Student: The target is 3-deoxy-D-manno-octulosonic acid transferase from Streptomyces, possibly just one domain: MTDVVDSDELLRRMHRARACAVEQERAWRSRREELRPTDPEGSREAAVRTIAYEAVLRVLDEVLTPGRNAP

The starting antibody Fv, numbered sequentially along each chain, is: VH: QVQLVQSGAEVKKPGASVKVSCKAFGYTFTAYEIHWVRQAPGQGLEWVGWILMEDAYTRYAQKFQGRVTMTRDTSISTAYMELSRLRSDDTAVYYCARDEDFGDVRGLAYWGQGTMVTVSS VL: DIQMTQSPSSVSASVGDRVTIACQASQSISSSLNWYQQRPGKAPQLLIYKASSLQSGVPSRFSGSGSGTDFTLTINSLQPEDFATYYCQQSKSSRLTFGGGTKLEIK

The predicted pose of the binder on its target:
Amino acid sequence: MTDVVDSDELLRRMHRARACAVEQERAWRSRREELRPTDPEGSREAAVRTIAYEAVLRVLDEVLTPGRNAP
Amino acid sequence: QVQLVQSGAEVKKPGASVKVSCKAFGYTFTAYEIHWVRQAPGQGLEWVGWILMEDAYTRYAQKFQGRVTMTRDTSISTAYMELSRLRSDDTAVYYCARDEDFGDVRGLAYWGQGTMVTVSS
Amino acid sequence: DIQMTQSPSSVSASVGDRVTIACQASQSISSSLNWYQQRPGKAPQLLIYKASSLQSGVPSRFSGSGSGTDFTLTINSLQPEDFATYYCQQSKSSRLTFGGGTKLEIK
Repeated sequence: MTDVVDSDELLRRMHRARACAVEQERAWRSRREELRPTDPEGSREAAVRTIAYEAVLRVLDEVLTPGRNAP
Repeated sequence: QVQLVQSGAEVKKPGASVKVSCKAFGYTFTAYEIHWVRQAPGQGLEWVGWILMEDAYTRYAQKFQGRVTMTRDTSISTAYMELSRLRSDDTAVYYCARDEDFGDVRGLAYWGQGTMVTVSS
Repeated sequence: DIQMTQSPSSVSASVGDRVTIACQASQSISSSLNWYQQRPGKAPQLLIYKASSLQSGVPSRFSGSGSGTDFTLTINSLQPEDFATYYCQQSKSSRLTFGGGTKLEIK
């Protein structure tokens, strides 16, 4: 029989994943601004990662709080 | 260096409430959980609950459900535990601890110094 | 809730001895078990996570083993600073639980 994860633990893991995605989005946004004056190509790559984590957050928010996302 | 600094000792009467604080240093406060663990004199460790700092999501041990509230203030990197309707058997040292995620296992890697709460008439 | 049972509740040993402490879960927790050391008057310190991995800064004389329901902490060649109380703790569930503790005393 496989490892069974109860619903409370699964919900905790989803909340924890969301917290990690928030931190990653903030970190890449900050990195984008740091690099803008000296490494524009690196800044653009950091911007792509910022957008990716924003998309992850929209998906997690839909799972955790359905209907929060405006569009 | 990660550090958790707790508020000072408290003496309370039965029926009162206590609120213990835990100020965090040296890490991104909102990326982690804070757990509260207590230890009555001469006894073992007892988990009270945890709170996720980013969104204030909580889980409490069943025996404390309805009497404990965990909150945080992210602007000052501080977690709180409030225990109400105190009884003499709530006398204990209360620790805050930060988790570390080791994949599918959480460990309590960093601990505060403890706050003694004494409940006596 | 998952109950954790430690044995023995206390043990007397001498410097240089090898000591084994057992921990049993009421249901399978896979490898989601941690060990803590608590010296008198101090906060607990994480020793071992995920059953067998040493936390940074922990001497190699400490080792952990087991999975499922039965777990063991072993201390090889006891040192004076190892006389303390040891706790196991499961993190399989969203609600954590500790074992009752094992006090290691000097003989």

Tutor: All the structures and binding effects here come from computational prediction, not from laboratory measurement.

Student: What does the heavy-chain substitution H:Leu52His do?

Tutor: It is predicted to destabilize the complex greatly. H:Leu52, in CDR-H2, rests against the target's helical residues His15, Arg16 and Ala19. Histidine is more polar and rigid, so it may fit that surface poorly, but there is no reliable pose to confirm this.

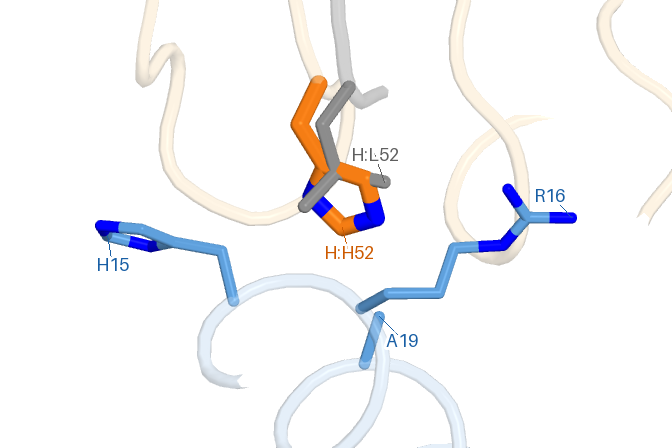
H:Leu52His beside target His15, Arg16 and Ala19, with the old side chain gray, the new one orange and target residues blue. These views use one predicted model apiece and draw its polar contacts as dashes; only those that persist from model to model count as bonds in the text.

Student: What about H:Glu54Tyr, in the same loop?

Tutor: The modelled interaction gets weaker. H:Glu54 touches target Ala19 and Val22 and forms a salt bridge with Arg26. Tyrosine cannot keep that charge pairing, which may matter, although its placement is uncertain.

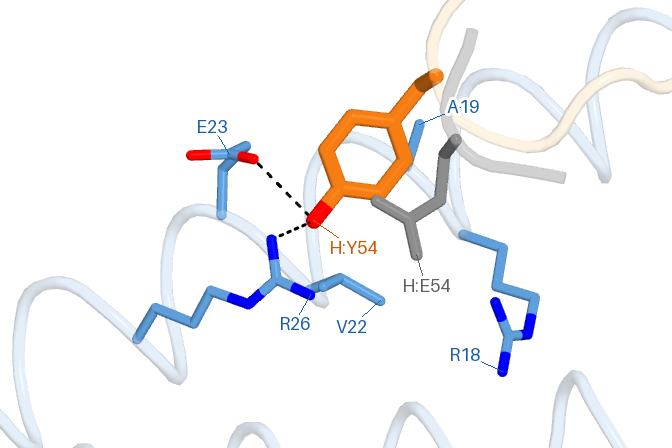
H:Glu54Tyr with target Arg18, Ala19, Val22, Glu23 and Arg26.

Student: And H:Glu54Tyr together with the light-chain substitution L:Lys92His?

Tutor: Against the start, the predicted effect is strongly negative. L:Lys92, in CDR-L3, pairs with Asp3 in a target loop. A mostly neutral histidine would probably give up that salt bridge too, but the complex cannot be modelled with confidence.

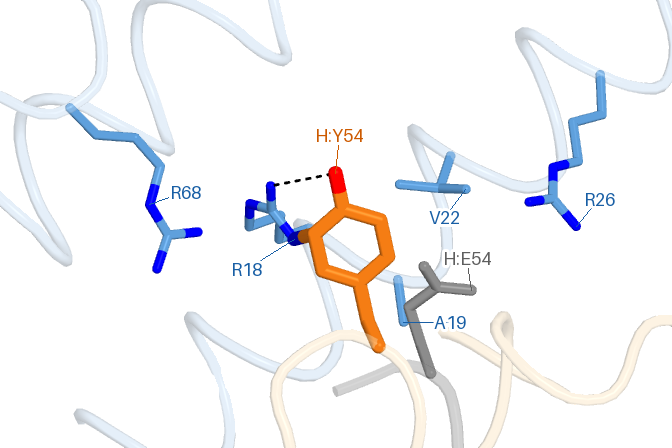
H:Glu54Tyr with target Arg18, Ala19, Val22, Arg26 and Arg68.

Student: How does H:Glu54Asp with H:Asp55Thr fare?

Tutor: The modelled interaction gets much weaker. H:Asp55 originally hydrogen-bonds to target His15. Branched, neutral threonine might disturb that bond while aspartate shortens the reach of H:54. Without a dependable pose, these remain guesses.

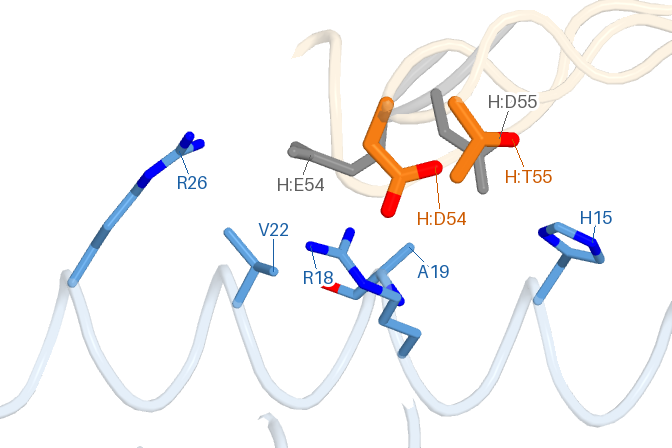
H:Glu54Asp and H:Asp55Thr laid onto the earlier design's pose, with target His15, Arg18, Ala19, Val22 and Arg26.

Student: What happens with H:Ala31Val and H:Asp101Glu?

Tutor: The pair is predicted to stabilize the complex greatly, and this design becomes the running best. In CDR-H1, H:Ala31 only grazes target Arg16 and Glu23. Valine packs against Cys20 and Glu23, and its backbone hydrogen-bonds to Arg16.

In CDR-H3, H:Asp101 hardly reaches target Arg16, whereas glutamate lies against it and forms salt bridges with both Arg12 and Arg16. Valine seems to fill spare room, and glutamate's extra methylene seems to bring its charge within range. Since they arrive together, neither can take the credit alone.

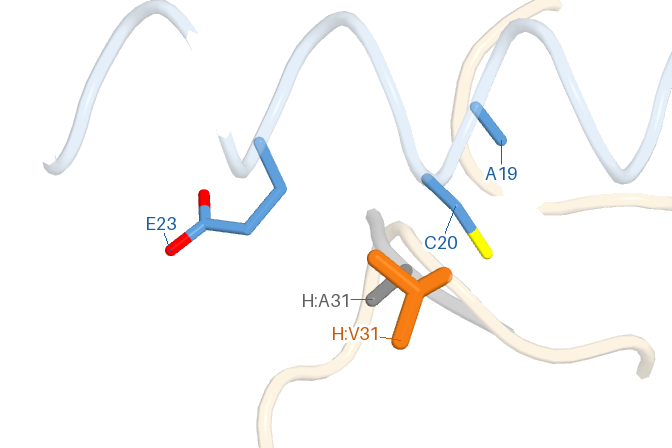
H:Ala31Val with target Ala19, Cys20 and Glu23.

Student: Carrying both forward, what do H:Asp55Ser and H:Asp99Glu do?

Tutor: Their predicted effect is strongly negative. In the running best, H:Asp55 bonds to target His15, and H:Asp99 in CDR-H3 forms a salt bridge with target Arg16. No trustworthy pose emerges, but lengthening an acid that already reaches its partner could misplace its charge.

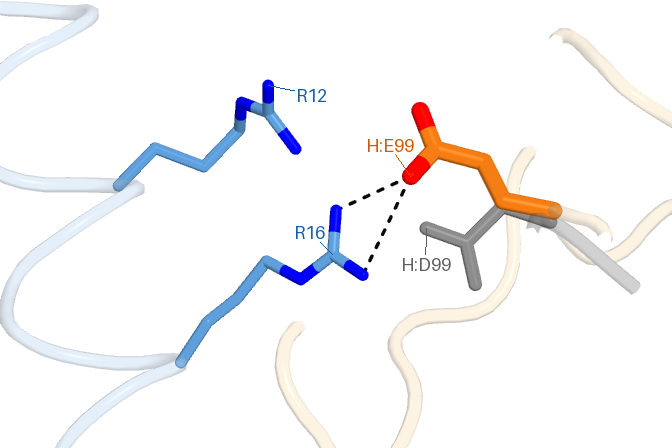
H:Asp99Glu with target Arg12 and Arg16.

Student: And H:Leu52Thr with H:Asp99Gln?

Tutor: They are predicted to destabilize the complex. Of leucine's three target contacts, the smaller threonine keeps only His15. Glutamine trades the salt bridge with target Arg16 for a hydrogen bond to Arg12, and H:Arg106 loses a salt bridge with target Glu9. New contacts, including a hydrogen bond from L:Ser93 to target Asp6, apparently do not compensate.

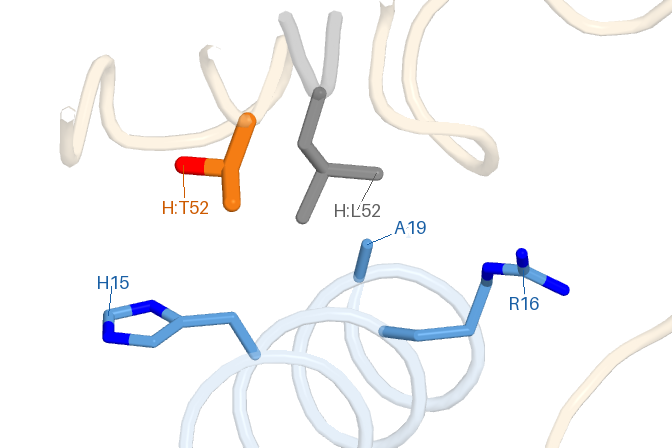
H:Leu52Thr with target His15, Arg16 and Ala19.

Student: What does H:Arg106Gln do?

Tutor: The modelled interaction gets weaker. This CDR-H3 arginine pairs with target Glu9 and leans on Arg12 despite their like charges. Glutamine removes that repulsion but makes no lasting contact, and L:Ser94 loses its packing against target Asp8 and Glu9. Although H:Phe102 gains contacts with target Arg16 and Cys20, the arginine seems to contribute more than it costs.

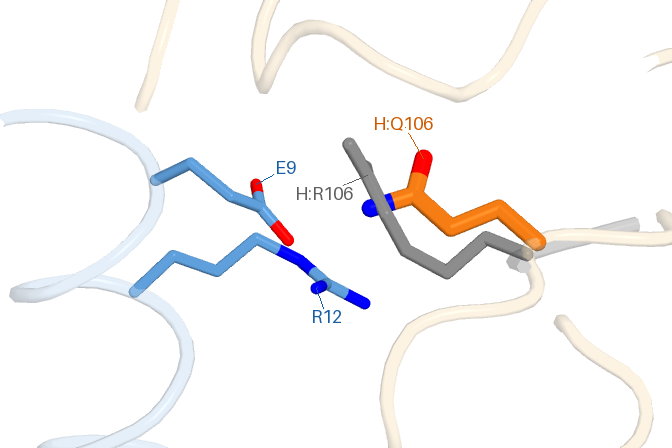
H:Arg106Gln with target Glu9 and Arg12.

Student: How about H:Val31Ile and H:Glu54Asp?

Tutor: The predicted effect is negative. Isoleucine keeps valine's contacts and adds none. In the running best, H:Glu54 lies against target Ala19 and Val22, without its earlier Arg26 bridge. Aspartate gains a salt bridge with target Arg18 but lets go of Val22. Packing may matter more than charge here, though the two substitutions cannot be separated.

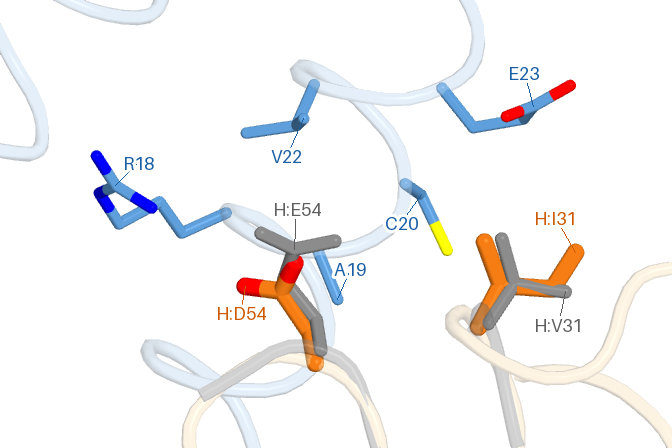
H:Val31Ile and H:Glu54Asp with target Arg18, Ala19, Cys20, Val22 and Glu23.

Student: What comes of H:Asp55Gln?

Tutor: It is predicted to destabilize the complex severely. Aspartate's hydrogen bond to target His15 gives way to packing and a bond to that residue's backbone, while H:Leu52 loses target Ala19. The longer, neutral side chain may shift how the loop sits on the helix.

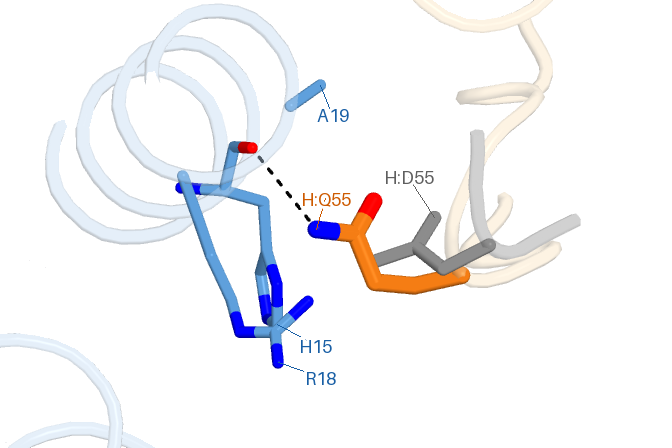
H:Asp55Gln with target His15, Arg18 and Ala19.

Student: And H:Asp55Ser alone?

Tutor: Here the modelled interaction gets weaker. Serine merely brushes target His15. Despite gains elsewhere, such as a backbone hydrogen bond from H:Gly103 to target Arg12, H:Leu52 loses target Ala19 and H:Glu54 loses target Val22. Taken with glutamine, this suggests that aspartate's length and charge help seat CDR-H2.

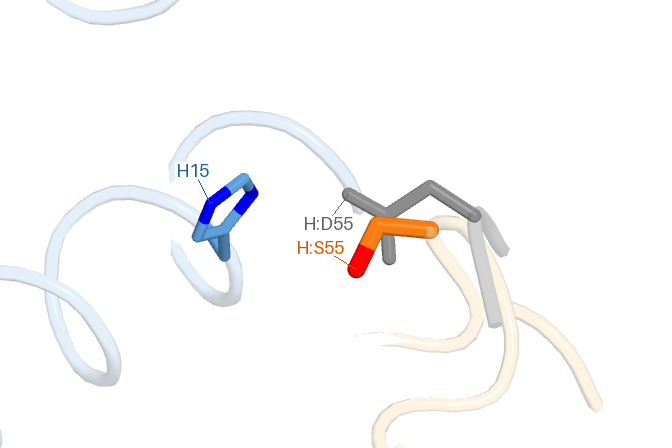
H:Asp55Ser with target His15.

Student: What about H:Glu54Ile with H:Asp99Glu?

Tutor: The predicted effect is heavily negative. These substitutions alter the packing against target Ala19 and Val22 and the partner of Arg16, but the new contacts are uncertain. Both designs containing H:Asp99Glu do badly, yet neither isolates it.

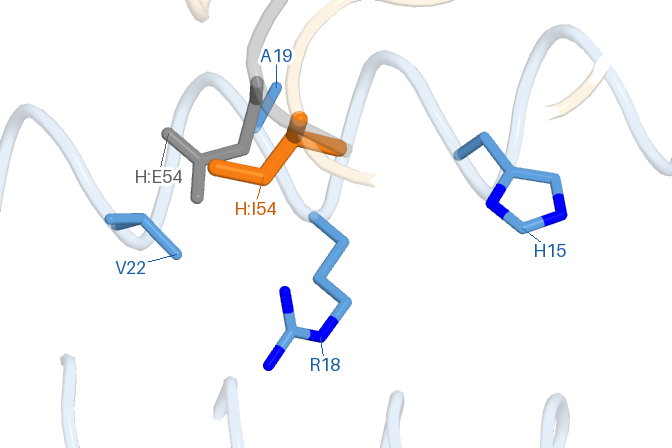
H:Glu54Ile with target His15, Arg18, Ala19 and Val22.

Student: How does H:Glu33Trp turn out?

Tutor: The modelled interaction gets far weaker. H:Glu33, in CDR-H1, forms salt bridges with target Arg12 and Arg16. Tryptophan lies against both but cannot balance their charge. Its bulk may also displace neighbours, since H:Asp99 loses its bridge to target Arg16 and H:Leu52 its packing there.

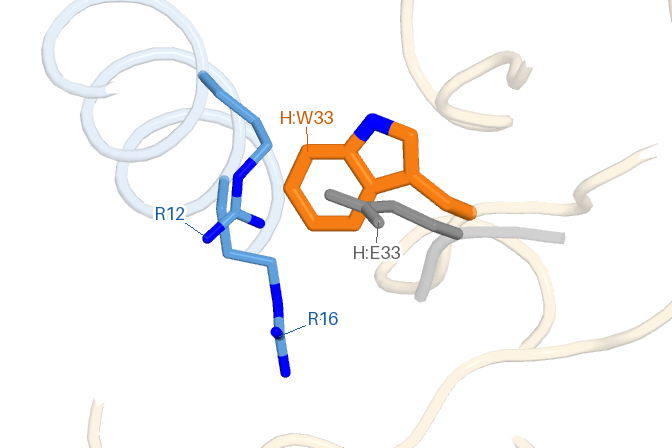
H:Glu33Trp with target Arg12 and Arg16.

Student: And H:Val31Glu with H:Arg106Glu?

Tutor: Together they are predicted to destabilize the complex greatly. The design has no convincing pose, but H:Val31 normally touches target Glu23, and H:Arg106 pairs with target Glu9. Each new glutamate could therefore face a like charge.

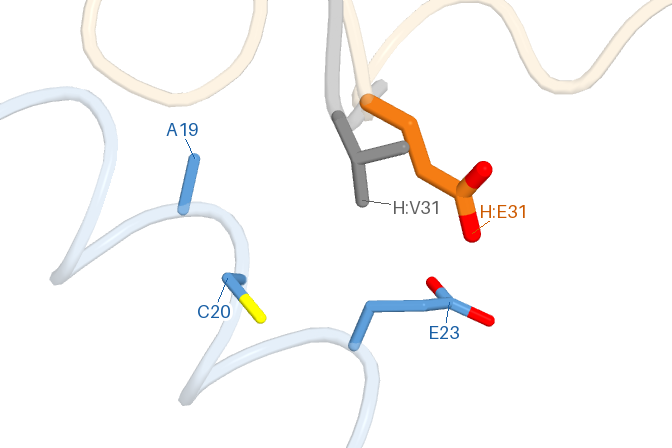
H:Val31Glu with target Ala19, Cys20 and Glu23.

Student: What does H:Met53Pro do?

Tutor: Its predicted effect is positive, so it joins the running best. Neither methionine nor proline at this CDR-H2 position touches the target consistently. Elsewhere, L:Ser94 gains a backbone hydrogen bond to target Glu9. Proline restricts the backbone and might steady the loop between H:Leu52 and H:Glu54, but its own contacts do not explain the gain.

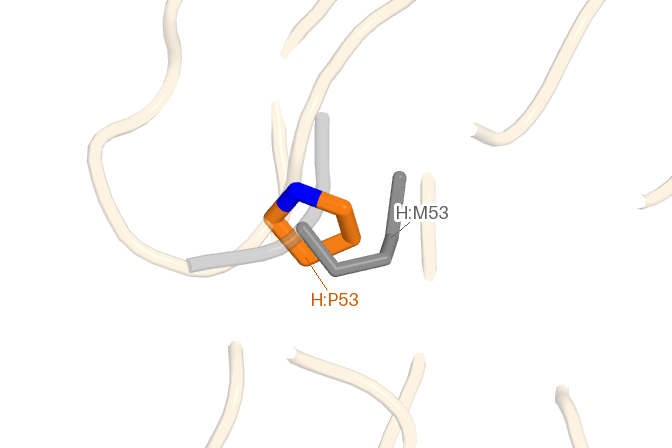
H:Met53Pro, with no target residue close enough to be drawn.

Student: With that proline kept, what about H:Val31Asp?

Tutor: The modelled interaction gets much weaker. The backbone bond to target Arg16 survives, but packing against Cys20 and Glu23 disappears, and the new carboxylate sits near Glu23's negative charge. Repulsion plausibly loosens the wider interface: H:Thr28, H:Leu52 and H:Tyr57 lose target Glu23, Ala19 and Leu11, respectively.

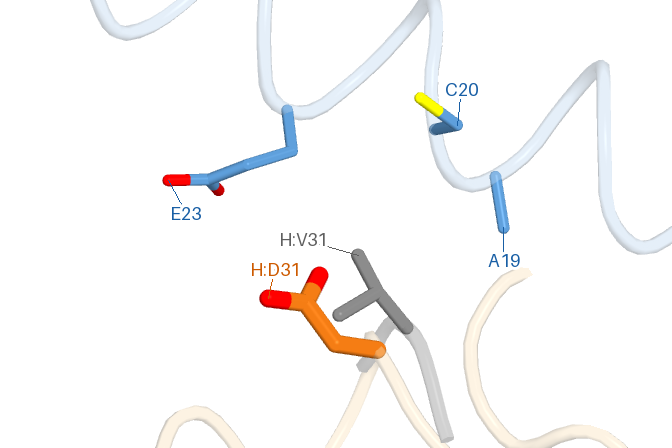
H:Val31Asp with target Ala19, Cys20 and Glu23.

Student: And L:Ser93Asn?

Tutor: The predicted effect is about neutral, and the running best keeps serine. Both polar side chains only skim target Asp6 and Glu9 from CDR-L3. L:Ser94 loses its packing against target Glu9, apparently at little cost.

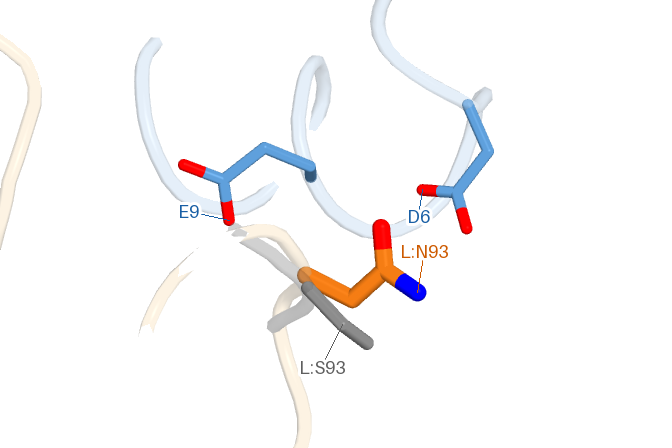
L:Ser93Asn with target Asp6 and Glu9.

Student: Which design ranks highest overall?

Tutor: The one carrying H:Ala31Val, H:Met53Pro and H:Asp101Glu. Its modelled interaction is much stronger than the start's, and its interface is confidently predicted: VH: QVQLVQSGAEVKKPGASVKVSCKAFGYTFTVYEIHWVRQAPGQGLEWVGWILPEDAYTRYAQKFQGRVTMTRDTSISTAYMELSRLRSDDTAVYYCARDEEFGDVRGLAYWGQGTMVTVSS VL: DIQMTQSPSSVSASVGDRVTIACQASQSISSSLNWYQQRPGKAPQLLIYKASSLQSGVPSRFSGSGSGTDFTLTINSLQPEDFATYYCQQSKSSRLTFGGGTKLEIK

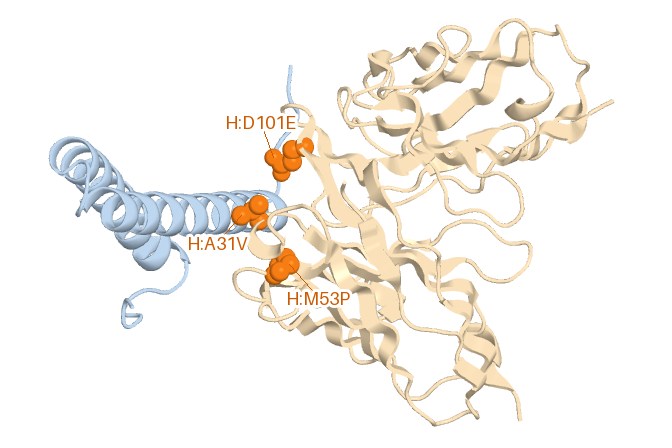
The whole final complex, with the target pale blue, the binder pale orange and side chains that differ from the start as orange spheres.

Student: What does this target want from a binder?

Tutor: The predictions favor acids around target Arg12 and Arg16, each with suitable reach: H:Glu33, H:Asp99 and H:Glu101. The target's Asp8 and Glu9 take positive partners, H:Arg59 and H:Arg106, with L:Ser94 alongside.

Along the helix, they favor nonpolar and aromatic packing: H:Val31 on target Cys20 and Glu23, H:Trp50 on Arg12, H:Leu52 across His15, Arg16 and Ala19, and H:Tyr57 on Leu11 and His15. CDR-H2 does best with proline at H:53, glutamate at H:54 reaching target Val22, and aspartate at H:55 bonding to target His15.

They disfavor an acid at H:31, a bulky neutral residue at H:33, a polar replacement for H:Leu52, and giving up H:Asp55 or H:Arg106, even when new contacts appear elsewhere.